# A nanobody against the helix and chain end of a Campylobacter single-stranded DNA-binding protein

A tryptophan on a target helix is the landmark of this site. It lies one turn from a phenylalanine, and beside that aromatic pair come the end of the chain and a more polar stretch of strand and loop. The target is single-stranded DNA-binding protein from Campylobacter sp., possibly just one domain of it, and the binder is a 119-residue nanobody.

Target sequence: MNIVILKGRLTRDSEIKEFQGGGKVLNNALALSRVWYDQDRNKHEETDFVDIKANFVDIKANNGVADFIAKWFKKGDGISIEGRLKQESWHDKETGANRSRIVVLVENAFLS

Starting nanobody: QVQLQESGGGLVQAGGSLRLSCAASGITISDLPAAWYRQTPGKQRERIAIIFRDGGTTYVDSVKGRFTISRDDAKNTMYLQMNSLIPEDTAVYYCNLLRQERLSITEFWGRGTQVTVSS

Here is the predicted structure of the unmutated complex.
Amino acid sequence: MNIVILKGRLTRDSEIKEFQGGGKVLNNALALSRVWYDQDRNKHEETDFVDIKANFVDIKANNGVADFIAKWFKKGDGISIEGRLKQESWHDKETGANRSRIVVLVENAFLS
Amino acid sequence: QVQLQESGGGLVQAGGSLRLSCAASGITISDLPAAWYRQTPGKQRERIAIIFRDGGTTYVDSVKGRFTISRDDAKNTMYLQMNSLIPEDTAVYYCNLLRQERLSITEFWGRGTQVTVSS
């Protein structure tokens, strides 16, 4: 089972890349916010202190899902997604190294 | 039958303030993302502010810090508080609700209210 459900904000306005044959791809990222307490020696400051650490998750969408996201969501908008993790791998021609990244392949998107 | 009605527009001097209202009937504002758009002659409507169901908001840069979107669920009404108005804010202002199904959105629009900012 490979299911990812995320709620975050888009980090930029989406751009669609079109391929010959009609395929469409969108690449963007979600900013995920979380709250945690720092337990260092400044306990009064840390107890009253709520720090938000943003984590970024790369997202990818194809075809109709890409069109939907690009049309209805702008940079900074809240978005909820359902999808799956996908590892993308390639060979770096300049260095000869194998490279990879993890993305969420988006299957559904919802206005928050 | 869904109806949205904007009010509160008018003429105001630069530096002034206005509060726009959007009253809804036939639909519950708090169940949906709600937005304010504006349009100047010869240009497309632009979304300037949106409030999501969870209360989160997004603004375009040109109005950040000056405009505030809000809603009153008991009155089924959305608001736009507009402060520090400048002549470039002159436009027709529209309220908008978005009802989403899977990968599909239905838009509901008001008729608009004119805001004119004089120097």

Every structure here is a prediction, and every binding outcome is computed from those structures, not measured. Numbering runs sequentially along each chain, with no antibody scheme.

At the start, the binder's CDR3 covers target F68, W72 and L111, with CDR1 also reaching L111. CDR2 meets target K7, R9, G76, D77 and the terminal S112, while framework R47 forms a salt bridge with target D77. Each variant is built on the incumbent, the best design so far, and compared with it. All mutations are in the binder.

## The aromatic helix and the chain end

S104R replaces a CDR3 serine that only grazes target F68. Predicted binding is essentially unchanged, and the starting design remains the incumbent. The arginine makes just as little contact with F68, although binder L98 now reaches target W72. Position 104 seems peripheral enough to accept a long, charged side chain.

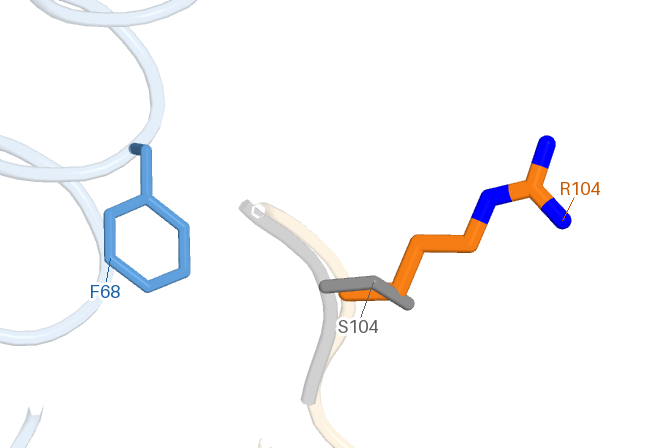
S104R beside target F68, with the old side chain in gray, the new one in orange and target residues in blue. Dashes in these pictures mark polar contacts in a single prediction; the text follows the consensus of the predictions, so the two can differ.

F52P removes a CDR2 ring that rests against target D77 and S112. The calculation is indifferent, so the mutation is not kept. Proline hardly reaches S112, binder R53 stops packing on that residue, and binder Q100 slips off target F68, while binder R102 settles against target N108. The contacts do not explain why these losses cost so little.

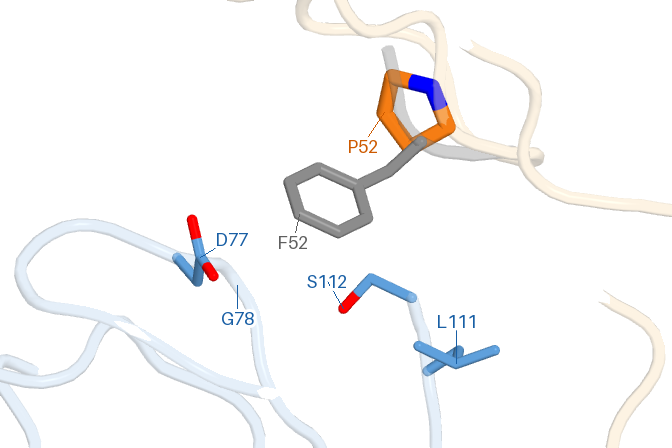
F52P with target D77, G78, L111 and S112.

L103K puts a charge in place of a CDR3 leucine lying against target F68. Predicted binding is much weaker, and no reliable complex emerges. With no new contacts to read, the likely explanation is that lysine's amino group, which needs water or a polar partner, sits poorly on this hydrophobic surface.

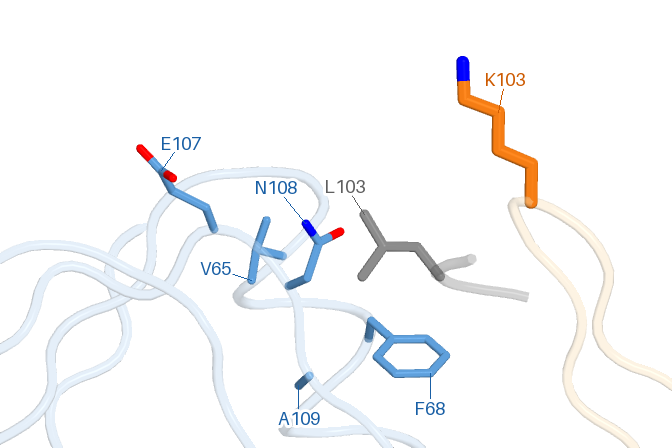
L103K overlaid on the incumbent's pose, with target V65, F68, E107, N108 and A109.

L98E/R102Y changes both a leucine in contact with target L111 and an arginine hydrogen-bonded to target N108. The pair is strongly disfavored by the calculation, which cannot place the nanobody with confidence. A carboxylate against L111 is a plausible culprit, but the two mutations cannot be separated here.

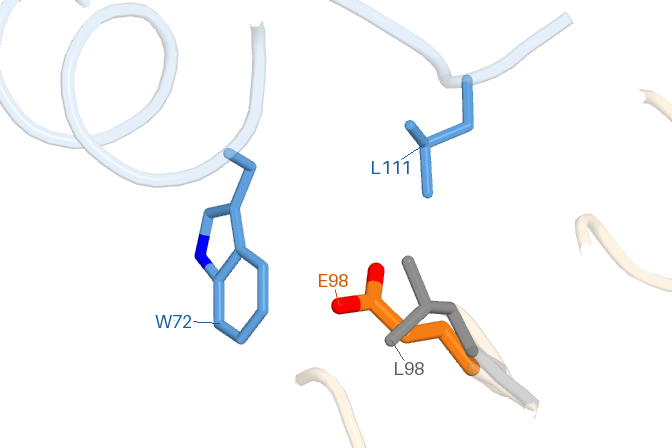
L98E overlaid on the incumbent's pose, with target W72 and L111.

I105L swaps one isomer for another at a residue that touches target F68, W72 and L111 together. The variant is predicted to bind far more weakly, and its binding mode is uncertain. Since size and hydrophobicity are preserved, shape is the probable issue: isoleucine branches closer to the backbone and may fit among these side chains in a way leucine cannot.

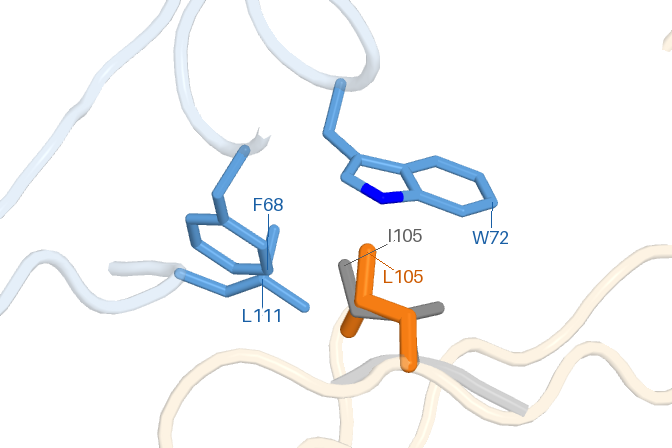
I105L among target F68, W72 and L111.

R102S/S104R shortens the arginine bonded to target N108 and again replaces the serine at the fringe of target F68. Predicted binding is stronger, and this variant becomes the incumbent. The N108 hydrogen bond is gone, and both new residues merely brush F68. Because S104R alone was neutral, the gain probably comes from R102S or from the combination. The contacts offer no clear reason for it.

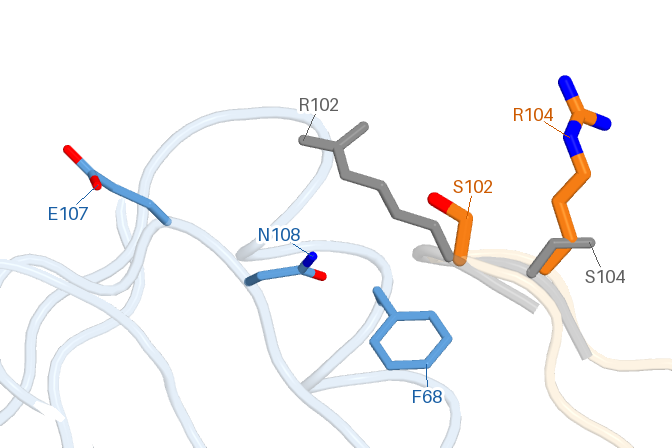
R102S/S104R near target F68, E107 and N108.

T58V/Q100E alters two hydrogen-bonding residues. In the incumbent, T58 packs on target G76 and bonds to its backbone and to target D77; Q100 lies against target F68 and F110 and bonds to the backbone of A109 and L111. Together the mutations are predicted to diminish binding sharply, leaving no trustworthy pose. Valine lacks threonine's hydroxyl, and glutamate cannot donate hydrogen bonds as glutamine does, so either could be responsible.

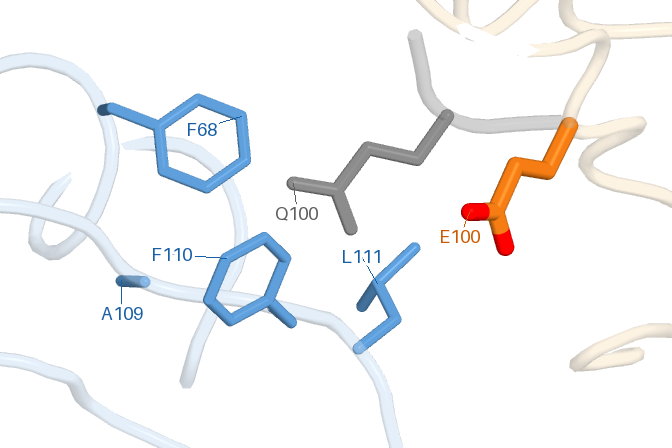
Q100E overlaid on the incumbent's pose, with target F68, A109, F110 and L111.

L98N, on its own, puts a small amide in place of the leucine against target L111. The calculation disfavors it heavily and finds no convincing arrangement of the two chains. Taken with the earlier variant containing L98E, this suggests that position 98 needs a nonpolar side chain, and that even an uncharged polar group is costly.

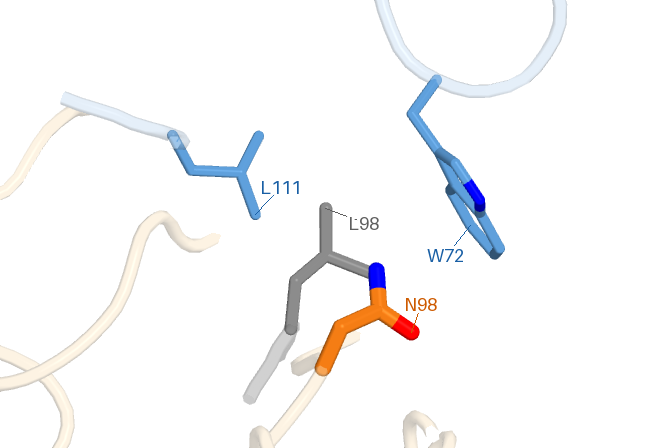
L98N overlaid on the incumbent's pose, with target W72 and L111.

## CDR2 along the polar edge

T58N exchanges hydroxyl for amide at the residue that engages target G76 and D77. The variant is predicted to bind more tightly and takes over as incumbent. Asparagine keeps the packing on G76 and the bond to D77, but its backbone partner is now target K75. Elsewhere, binder F52 gains contact with target G78 and binder Q100 loses target F110. The amide's longer reach may suit the backbone groups of this loop.

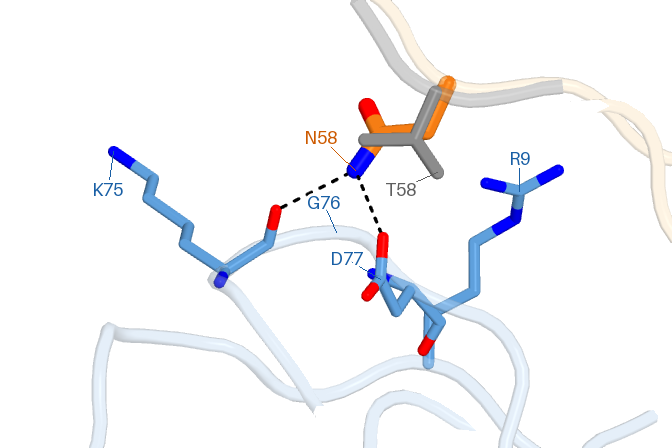
T58N with target R9, K75, G76 and D77.

F52R introduces a positive charge where the ring now touches target D77, G78 and S112. Predicted binding is weaker. Arginine stays against G78 and S112 but forms no salt bridge with D77, and neighboring binder R53 loses its hydrogen bonds to the backbone of target L111 and S112. Since proline was tolerated earlier, an unpaired charge or a disturbed loop is a likelier cause than the missing ring alone.

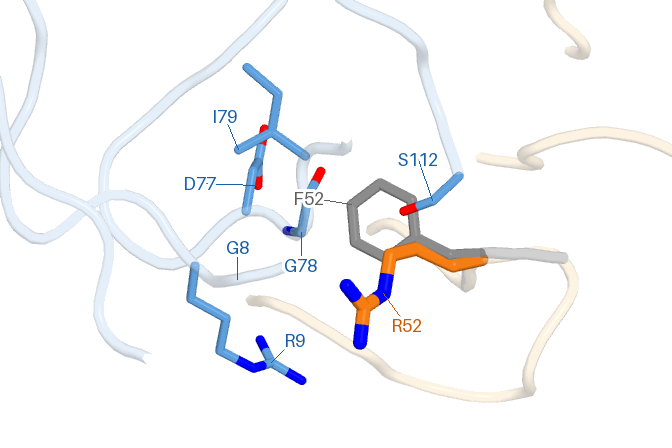
F52R with target G8, R9, D77, G78, I79 and S112.

R53I replaces that neighboring arginine, which packs on target S112 and bonds to the backbone of L111 and S112. Predicted binding holds about level, and the incumbent stays. Isoleucine retains the main-chain bond to S112, binder D54 adds one of its own, and binder F52 leaves target G78. The arginine side chain appears dispensable, perhaps because backbone pairing can hold the chain end.

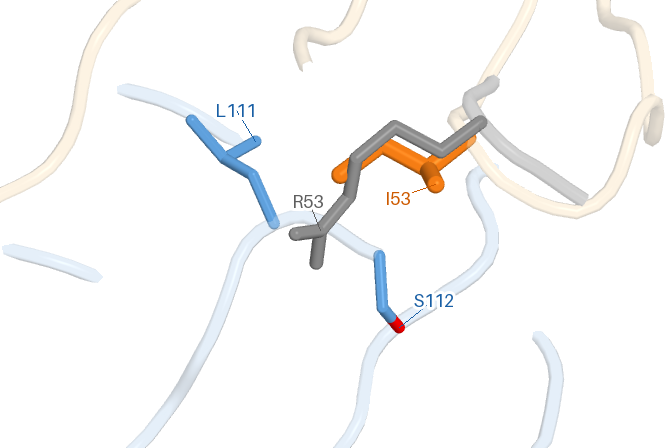
R53I beside target L111 and S112.

## The rim around target F68, L111 and D77

S102G strips the side chain from a serine that scarcely meets target F68. The calculation has no real preference, so serine is retained. Glycine is equally marginal to the interface, which suggests that the serine hydroxyl contributes little.

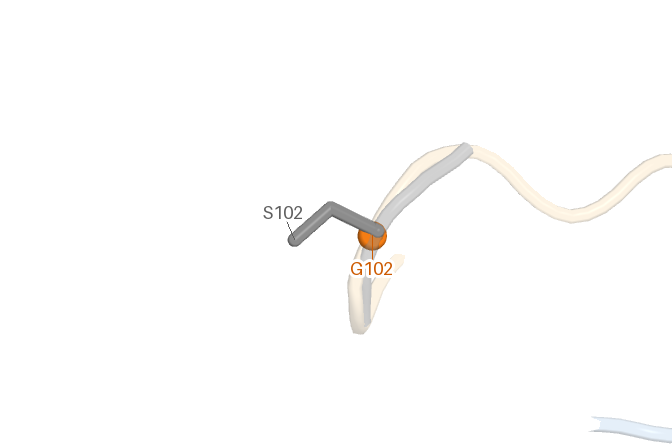
S102G, with no target residue close enough to be drawn.

P33A changes the CDR1 proline that packs against target L111. It is predicted to boost binding and joins the incumbent. Alanine makes only glancing contact with L111, but CDR2 shifts: binder D54 now packs on target S112 and pairs with its backbone, while binder R53 gives up bonds to L111 and S112 and binder F52 loses target G78. A smaller, less constrained residue may let the loops seat better around the chain end.

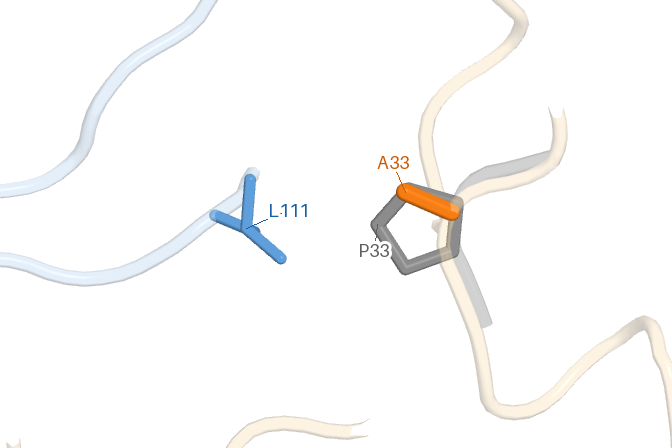
P33A next to target L111.

A33F/I50H enlarges that alanine at the edge of target L111 and replaces a CDR2 isoleucine that just reaches target D77. Predicted binding is far weaker. Yet both new residues make contacts: F33 packs on L111, and H50 lies against target K74 and D77 and hydrogen-bonds to the latter. Binder R53 also regains its main-chain bond to target S112. However, binder R47, D54 and N58 lose their packing on target K74, S112 and G76, respectively. The added bulk may displace better interactions, though neither mutation can be blamed alone.

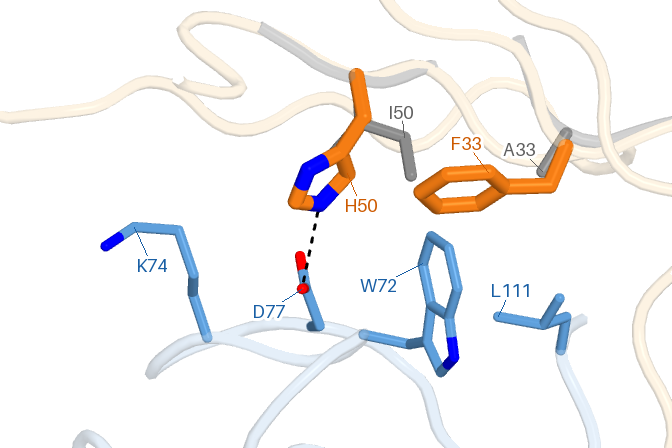
A33F/I50H with the old binder overlaid on the new pose, showing target W72, K74, D77 and L111.

F52V/E107D trims the ring against target D77 and S112 and shortens the binder glutamate resting on target W72. The combination is disfavored by the calculation. Valine touches only S112, while aspartate still reaches W72. Binder N58 gains packing on D77, but binder D54 loses its contacts with S112 and binder L103 loses target V65. The fit seems to loosen on both sides of the site, and the share due to each mutation is unknown.

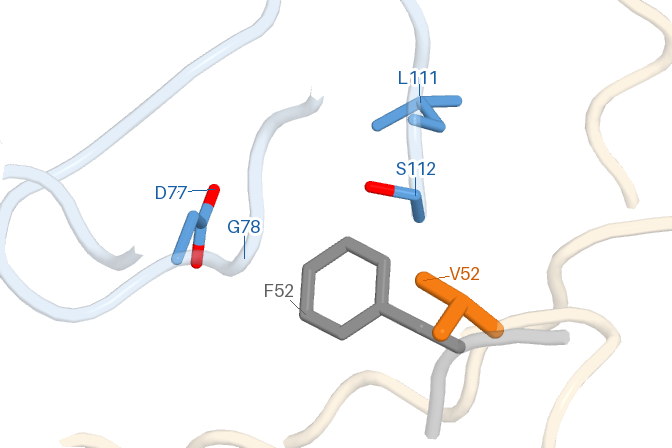
F52V with target D77, G78, L111 and S112.

## CDR3 against target V65 and F68

L103Y places a phenol where the incumbent's leucine spans target V65 and F68. This variant is predicted to bind more weakly. Tyrosine leaves both residues to pack on target N108 and hydrogen-bond with it. The new polar contact apparently does not repay the lost hydrophobic packing.

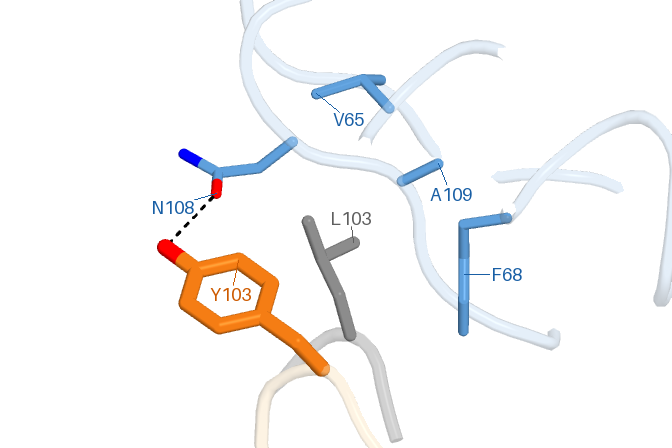
L103Y with target V65, F68, N108 and A109.

F52H/Q100M replaces the ring against target D77 and S112 along with the glutamine that touches target F68 and bonds to the backbone of A109 and L111. Predicted binding is much weaker, with no dependable model of the complex. Methionine cannot reproduce the amide's hydrogen bonds, and both variants that alter Q100 fare badly. Each carries a second mutation, however, so the case for glutamine is circumstantial.

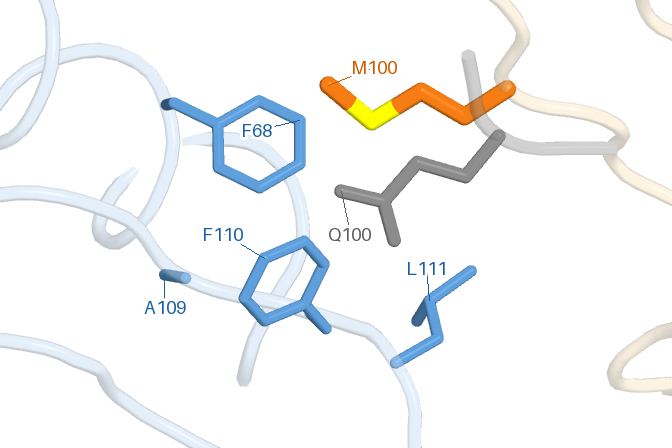
Q100M overlaid on the incumbent's pose, with target F68, A109, F110 and L111.

L103I moves the branch point of the leucine lying across target V65 and F68. The change is predicted to diminish binding. Isoleucine keeps F68 but no longer reaches V65. As at position 105, the isomers are not interchangeable, and here leucine's more distant branch seems to cover the helix better.

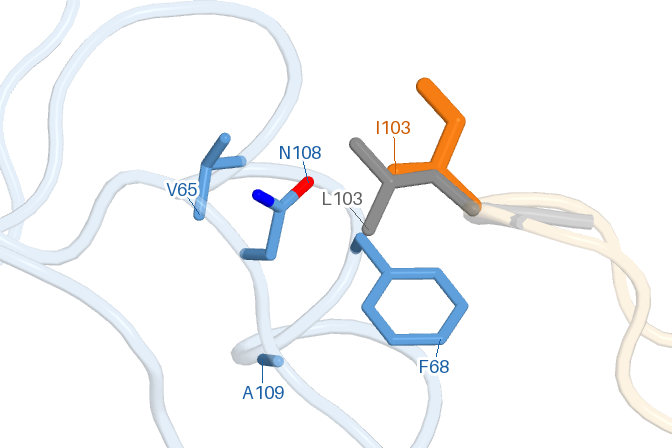
L103I with target V65, F68, N108 and A109.

## What the target wants

The best design overall is P33A/T58N/R102S/S104R. Its predicted binding is much stronger than that of the starting nanobody, and its interface is modelled with confidence.

Final sequence: QVQLQESGGGLVQAGGSLRLSCAASGITISDLAAAWYRQTPGKQRERIAIIFRDGGTNYVDSVKGRFTISRDDAKNTMYLQMNSLIPEDTAVYYCNLLRQESLRITEFWGRGTQVTVSS

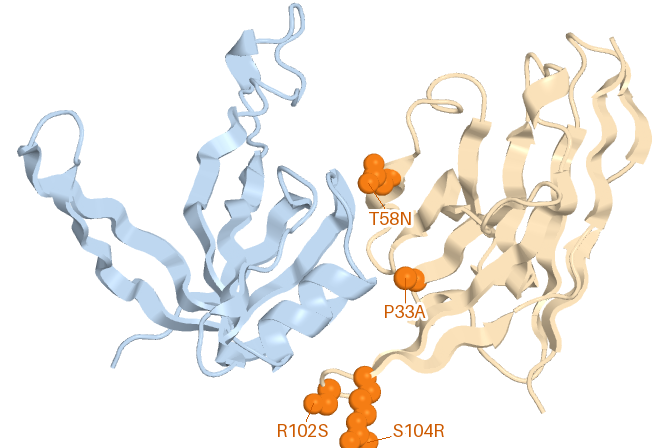
The whole final complex, with the target in pale blue, the binder in pale orange and the side chains that differ from the start as orange spheres.

The predictions favor precisely shaped aliphatic side chains on the target's hydrophobic patch: binder L98 against W72 and L111, L103 against V65 and F68, and I105 among F68, W72 and L111. Binder Q100 appears to complement them by bonding to the backbone of target A109 and L111, and binder E107 rests on W72.

Along the polar edge, the calculation prefers asparagine to threonine at binder position 58, facing target K75 to D77. The final model also keeps salt bridges from binder R47 to target D77 and from binder D54 to target K7, and a bond from the backbone of binder T57 to target R9, though no variant mutates these residues. Nothing tried at binder position 52 improves on phenylalanine. Small residues are favored at 33 and 102, while 53 and 104 tolerate the substitutions tried.

The predictions argue against polar or charged residues at 98 and 103, isomer swaps at 103 and 105, arginine at 52 and, less certainly, loss of the amide at 100 or added bulk at 33 and 50. On this target, preserving the hydrophobic fit and backbone hydrogen bonds seems to count for more than adding contacts.